# Side-chain changes in a nanobody designed against a DUF951 domain-containing protein

The target was a DUF951 domain-containing protein from the Terrabacteria group.

Target sequence: MAEKLYIGDVVEMRKAHPCGGTLWTVVRVGADIGLVCQTCGRRVLLPRRRFAHQAKRFVARGSPPEGAADETK

Starting nanobody (VHH), numbered sequentially: EVQLLESGGGEVQPGGSLRLSCAASGFTVSKNVMSWYRQAPGKQREWVSHILPAGRTIYAESVKGRFTISRDNAKNTLYLQMSSLRAEDTAVYYCARYAVINGKIDSVWGQGTLVTVKP

Folding the sequences together gives this model.
């Protein structure tokens, strides 16, 4: 499955937040991506394009893929 | 060594409450992203909640308002207070720790504790 974003995903960013933290949790998935810094708790919104450039990798996944509802039932 | 041990699962009636515990050893709970996941029979494992080192909590929409994640840093223990329980909350509940250590993702999981919601 492609790298869909889910609320609850924990992402390592390429650059540290000014507080020194590099891990962020996804709290909103829409036209923009809402993120909360693990270290200081500050919330930011990033356009999807900027998020895609700044995100290094997923550290933890929040919601799994939609369950049986994405099957042909 | 790093270990997580869940407890507190059991049988409860719909609308009831239950508190799960996750005793951690080998690392400091308050310095890590700590999480609860659950897996119902025949389903994929589902994220329930995170608590971040800074203390912020985040919930899956399906449990928001009914479940509360917390921790006791003196006891190095993670908790999940569940209330207004429903049949769909029946699952094995797991606690997990995520960290990045020396540039590598490190994850630790407990063995799980069963919660059954039935009349």
């Amino acid at each position: 499955m492609a790298e869909k974003l889910y609320i609850g995903d924990v992402v390592e960013m390429r650059k540290a937040h000014p507080c020194g933290g590099t891990l962020w949790t996804v709290v909103r998935v829409g036209a923009d991506i809402g993120l909360v810094c693990q270290t200081c708790g500050r919330r930011v919104l990033l356009p999807r394009r900027r998020f895609a450039h700044q995100a290094k990798r997923f550290v933890a996944r929040g919601s799994p893929p939609e369950g049986a509802a994405d099957e042909t039932k | 060594e790093v270990q997580l041990l869940e407890s507190g699962g059991g049988e409860v009636q719909p609308g009831g409450s239950l508190r799960l515990s996750c005793a951690a050893s080998g690392f400091t709970v308050s310095k890590n992203v700590m999480s609860w996941y659950r897996q119902a029979p025949g389903k994929q494992r589902e994220w329930v909640s995170h608590i971040l080192p800074a203390g912020r909590t985040i919930y899956a929409e399906s449990v928001k308002g009914r479940f509360t994640i917390s921790r006791d840093n003196a006891k190095n223990t993670l908790y999940l207070q569940m209330s207004s329980l429903r049949a769909e909350d029946t699952a094995v509940y797991y606690c997990a720790r995520y960290a990045v250590i020396n540039g590598k993702i490190d994850s630790v999981w407990g063995q799980g504790t069963l919660v059954t919601v039935k009349p």

All structures and effects on binding were inferred from computed models of the complex, and none was measured.

## 1. Y98F

In the starting design, the first incumbent, Y98 of CDR3 lay against target V59 and A60. Changing it to phenylalanine made the modelled interaction much stronger, and the mutant became the incumbent.

F98 retained the A60 contact as the pose shifted. Binder L52 moved from target Q38 to V36, and binder V100 from target V59 to E12. Binder R56 lost its hydrogen bond to target G41 and approached target R43. Removing the hydroxyl probably avoided burying a polar group against a nonpolar patch, although the shift may also have contributed.

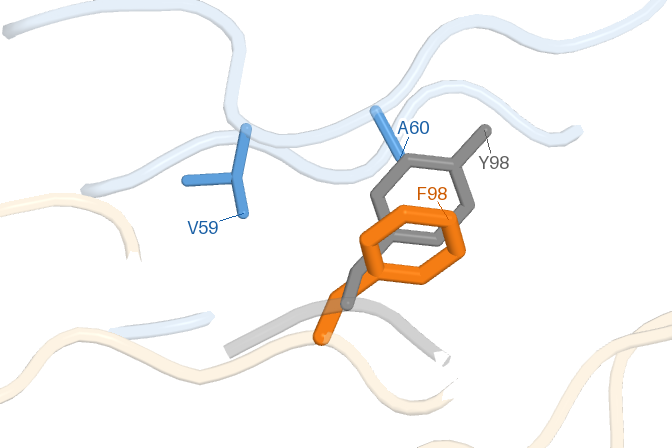
Y98F beside target V59 and A60, with the old side chain in gray, the new one in orange and target residues in blue. Throughout, dashed lines are the polar contacts of just the one model drawn; some don't hold up in repeat predictions, and the text doesn't count them.

## 2. N32M+P53A

N32 in CDR1 only grazed target Q38, while P53 in CDR2 rested against it. The modelled interaction strengthened, and both changes were carried forward.

M32 remained peripheral, whereas A53 formed a backbone-to-backbone hydrogen bond with Q38. Binder L52 lost contact with target T25. Alanine has the amide hydrogen that proline lacks, which could explain the gain, but this mutant did not separate the two changes.

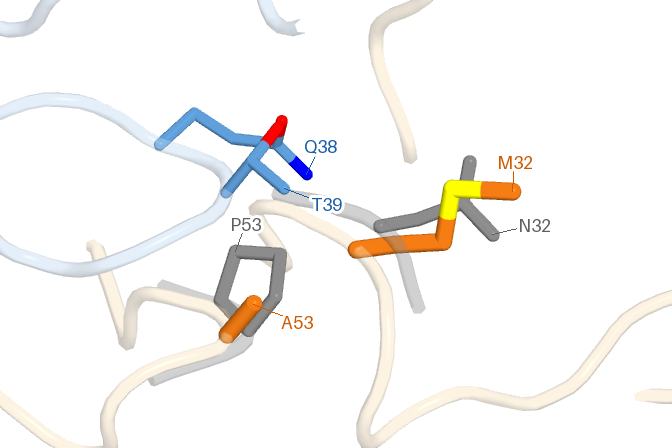
N32M+P53A with target Q38 and T39.

## 3. F98Y

This change returned the hydroxyl to CDR3 residue F98, which now contacted both V59 and A60 of the target. The result was a much weaker modelled interaction, so F98 stayed. Tyrosine touched the same two residues, suggesting that the penalty came from placing a hydroxyl in nonpolar surroundings.

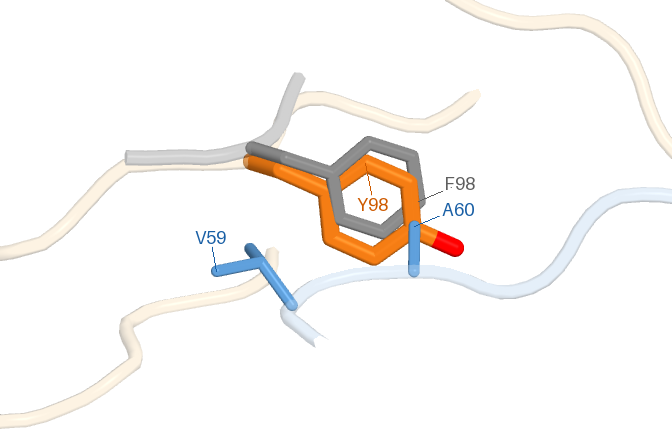
F98Y with target V59 and A60.

## 4. H50R

H50 in CDR2 hydrogen-bonded to the backbone of target G8 and packed against G8 and V10. With arginine, the modelled interaction weakened, and the incumbent was kept. R50 preserved the hydrogen bond and the V10 contact but no longer lay against G8. A long, flexible chain probably fitted this site less closely than the compact ring.

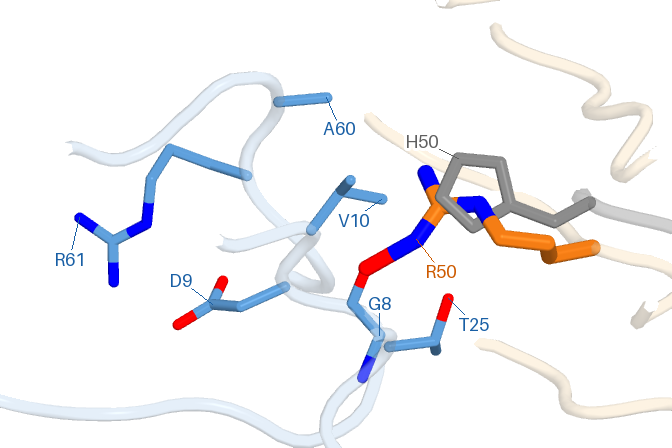
H50R with target G8, D9, V10, T25, A60 and R61.

## 5. H50Y

The same histidine, seated on target G8 and V10, was changed to tyrosine. The modelled interaction became much weaker, and H50 was retained. Y50 kept the original contacts, including the hydrogen bond, and also reached target T25, so the contacts did not explain the loss. As with arginine, the side chain may have been too large.

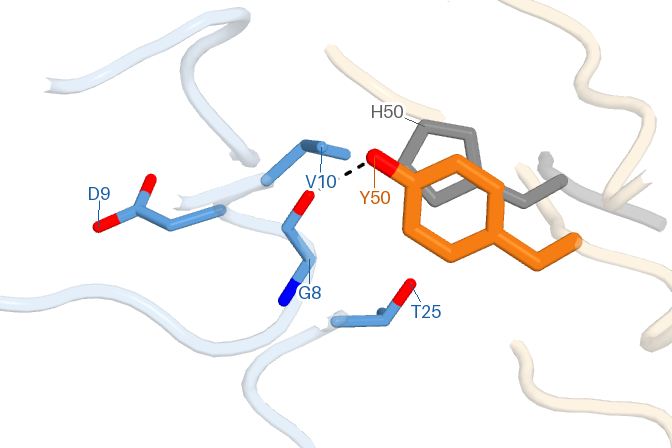
H50Y with target G8, D9, V10 and T25.

## 6. I58W

Tryptophan replaced I58, a CDR2 residue in contact with target V27. This greatly weakened the modelled interaction and was not adopted. The mutant could not be placed reliably on the target, leaving its contacts unknown. The indole may have been too bulky for the space that isoleucine occupied.

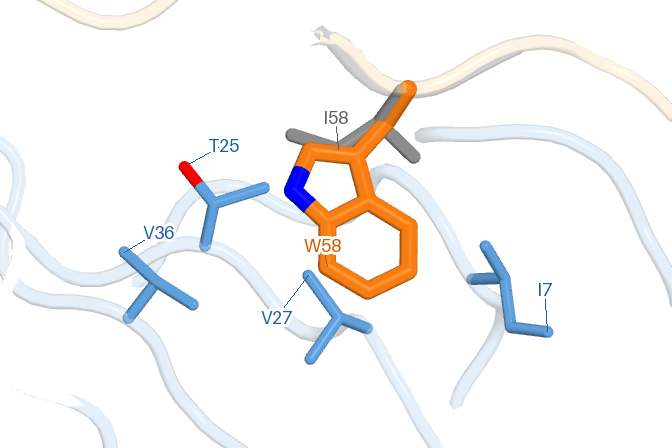
I58W superimposed on the incumbent's pose, with target I7, T25, V27 and V36.

## 7. A54W+F98I

A54 in CDR2 made only glancing contact with target Q38, C40 and G41, and F98 in CDR3 sat on target V59 and A60. Together, the changes weakened the modelled interaction, and neither was kept.

W54 hydrogen-bonded to the backbone of target C37 and covered T39, C40 and G41. I98 touched target V10 as well as V59 and A60, and binder V100 regained V59. The added contacts did not account for the outcome, and either change could have been responsible.

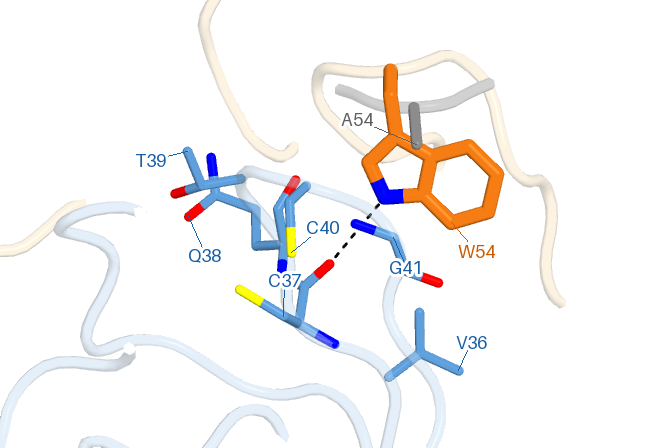
A54W with target V36, C37, Q38, T39, C40 and G41.

## 8. V100K

V100 in CDR3, which leaned on target E12, was changed to lysine. A weaker modelled interaction left the incumbent in place.

K100 kept that contact and formed a salt bridge with E12. However, binder G103 lost its backbone hydrogen bond to target R57, and binder I105 exchanged R57 for E12. The new charge pair apparently did not make up for the loop's lost hold on R57.

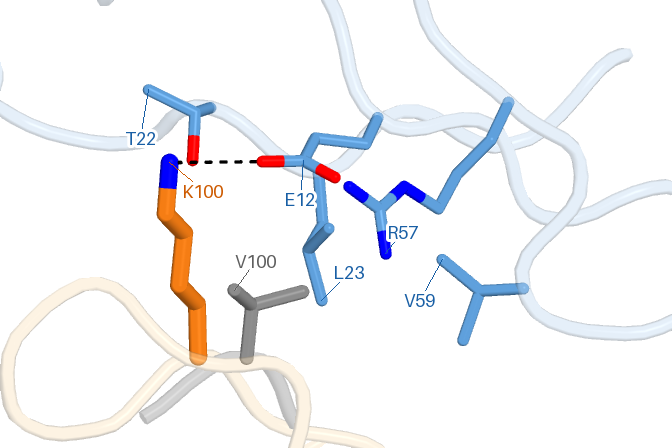
V100K with target E12, T22, L23, R57 and V59.

## 9. S107G

Glycine replaced S107, a CDR3 residue that brushed target V59. The modelled interaction was essentially unchanged, and the incumbent stood. G107 made no persistent contact with the target, and the serine side chain had probably contributed little.

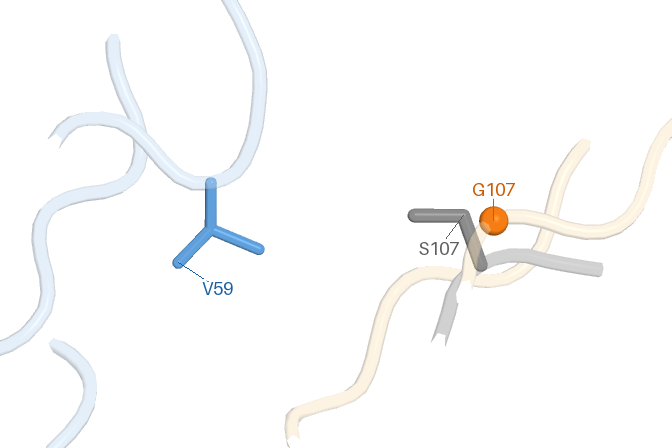
S107G with target V59.

## 10. R56V

R56 in CDR2 touched target V36 and lay near target R43. Valine gave a stronger modelled interaction, and this mutant became the incumbent.

V56 kept the V36 contact without holding a positive charge beside R43, so relief of repulsion was a likely cause. Binder V33 also gained contact with target V10, and binder L52 with target T25, while framework residue W47 no longer packed against target S63.

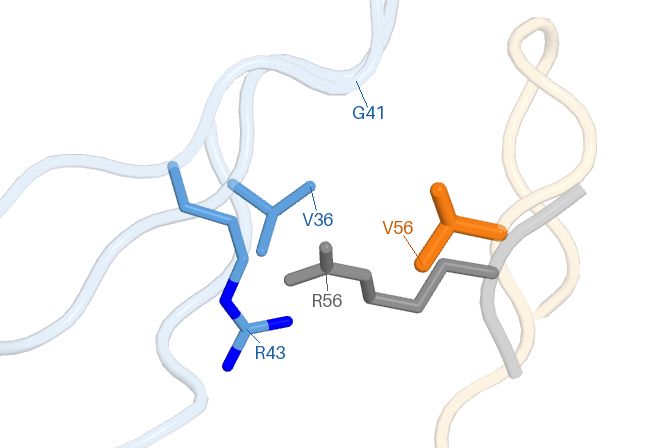
R56V with target V36, G41 and R43.

## 11. I58Y+G103E

I58 in CDR2 now spanned target T25 and V27, and the backbone of G103 in CDR3 hydrogen-bonded to target R57. The double mutant had a much weaker modelled interaction and was set aside.

Y58 touched only V27. E103 kept the hydrogen bond and formed a salt bridge with target K56, but sat near the like-charged target E12. Although binder W47 regained packing against target S63, binder K31 lost its backbone hydrogen bond to target Q38, and binder L52 and V33 came away from target Q38 and V10, respectively. Aromatic bulk at position 58 would be consistent with I58W, but repulsion at position 103 could not be excluded.

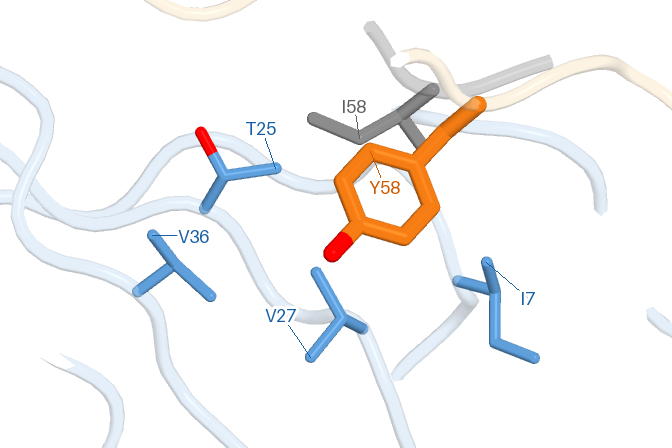
I58Y with target I7, T25, V27 and V36.

## 12. L52K

L52 in CDR2 nestled among target T25, V36 and Q38. Lysine weakened the modelled interaction sharply, so leucine stayed. No dependable arrangement of the complex emerged. Burying a charge against this uncharged patch was a plausible cost.

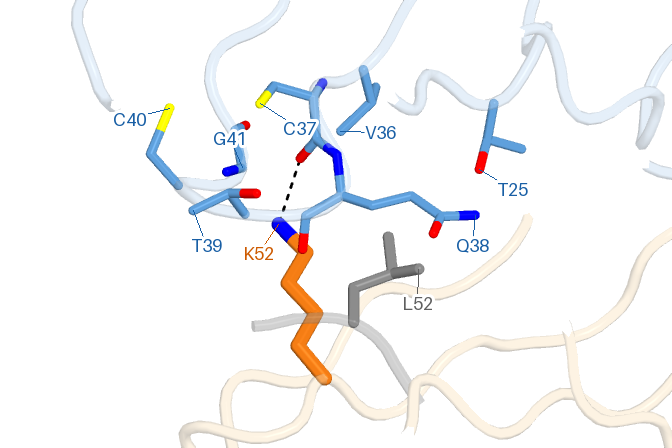
L52K with target T25 and V36 through G41.

## 13. L52Y+V56I

Both changes lay in CDR2, where L52 contacted target T25, V36 and Q38, and V56 shared V36. The modelled interaction was far weaker than the incumbent's, and the pair was dropped.

Y52 kept T25 and V36 but lost Q38, and I56 moved from V36 to target G41. Binder K31 and A54 lost their backbone hydrogen bonds to Q38, and binder V33 left target V10. The larger side chains may have displaced the loops, though their separate effects were unresolved.

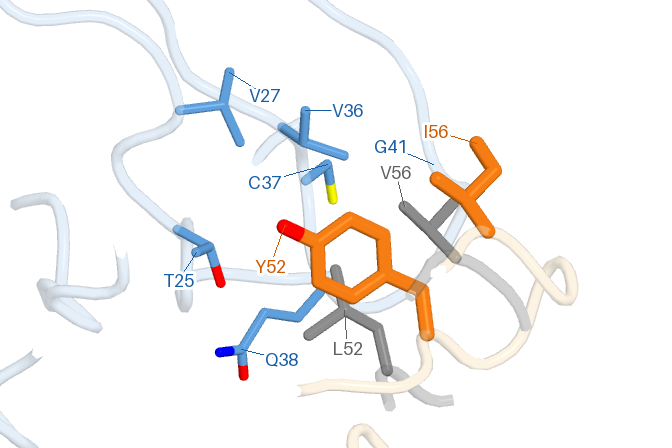
L52Y+V56I with target T25, V27, V36, C37, Q38 and G41.

## 14. L52F

L52 alone was changed to phenylalanine at its site on target T25, V36 and Q38. The modelled interaction weakened, and the incumbent remained.

F52 kept the same partners, and binder I58 gained target I7. However, binder K31 lost its hydrogen bond to Q38, and binder V33 its contact with target V10. Even a nonpolar ring seemed to unsettle CDR1, suggesting that shape mattered here as well as hydrophobicity.

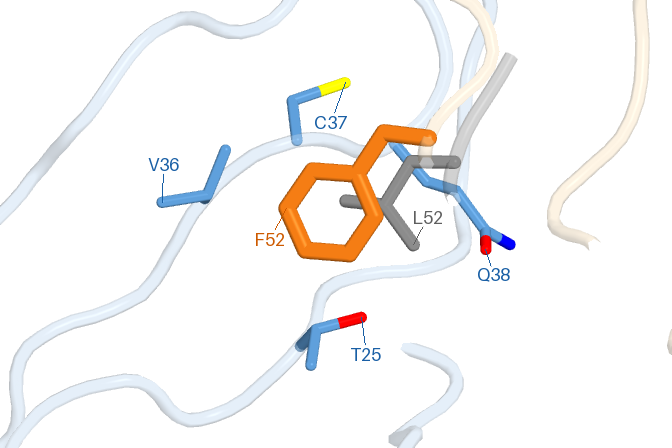
L52F with target T25, V36, C37 and Q38.

## 15. A53P

A53 in CDR2, whose backbone bonded to that of target Q38, was changed back to proline. This made the modelled interaction weaker, and alanine was retained.

P53 touched Q38 without the hydrogen bond, and the links from binder K31 to Q38 and from binder V33 to target V10 were also lost. This single change supported a role for the free backbone amide at position 53, as proposed for mutant 2.

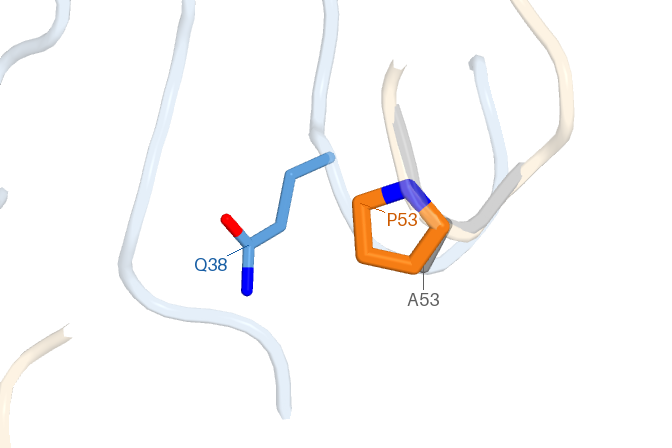
A53P with target Q38.

## 16. K31L

K31 in CDR1 hydrogen-bonded through its backbone to target Q38. Leucine left the modelled interaction about as strong as before and was not carried forward. L31 made the same bond, and binder W47 picked up packing against target S63. The position probably tolerated the change because its contact ran through the main chain.

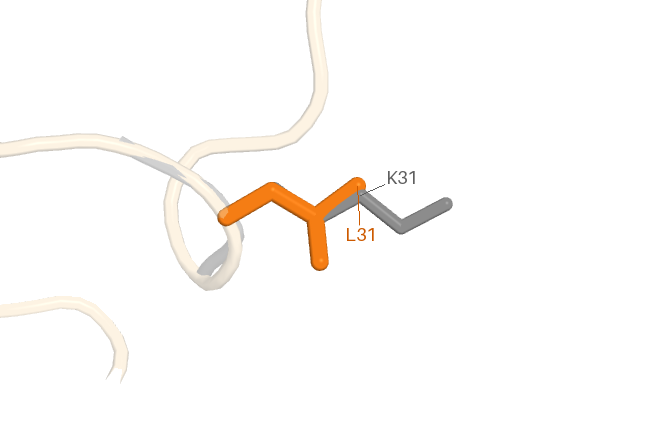
K31L, with no target residue near enough to be drawn.

## Final design and target preferences

Mutant 10 was the best design overall. It carried N32M+P53A+R56V+Y98F, its interface was confidently predicted, and its modelled interaction was much stronger than that of the starting design.

Final sequence: EVQLLESGGGEVQPGGSLRLSCAASGFTVSKMVMSWYRQAPGKQREWVSHILAAGVTIYAESVKGRFTISRDNAKNTLYLQMSSLRAEDTAVYYCARFAVINGKIDSVWGQGTLVTVKP

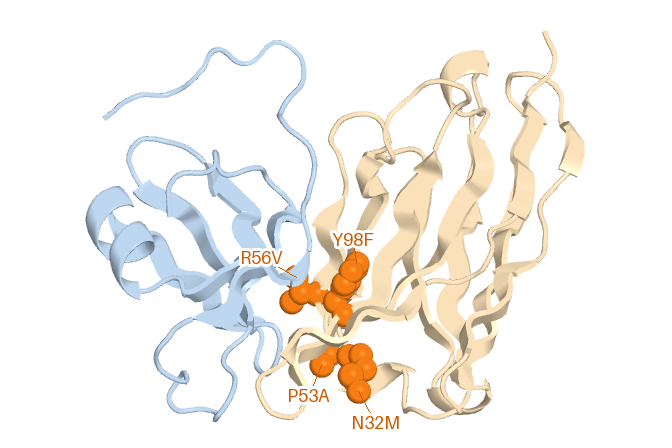
The final complex, with the target in pale blue, the binder in pale orange and the side chains that differ from the start as orange spheres.

The predictions favored moderately sized aliphatic side chains in CDR2, with L52, V56 and I58 covering target T25, V27 and V36. They preferred histidine at binder position 50, against target G8 and V10, and phenylalanine at position 98, against target A60. Target Q38 was held by backbone hydrogen bonds from binder positions 31, 53 and 54. In CDR3, V100 met target E12, while G103 and I105 held target R57. Framework residues Y37 and W47 bonded to target R61 and S63, respectively, but were never varied.

The models disfavored larger residues at position 50, lysine or an aromatic ring at 52, proline at 53, arginine at 56, tryptophan at 58, a ring hydroxyl at 98 and lysine at 100. Overall, they favored a close fit that preserved the backbone bonds to target Q38 and R57 over added bulk or new salt bridges.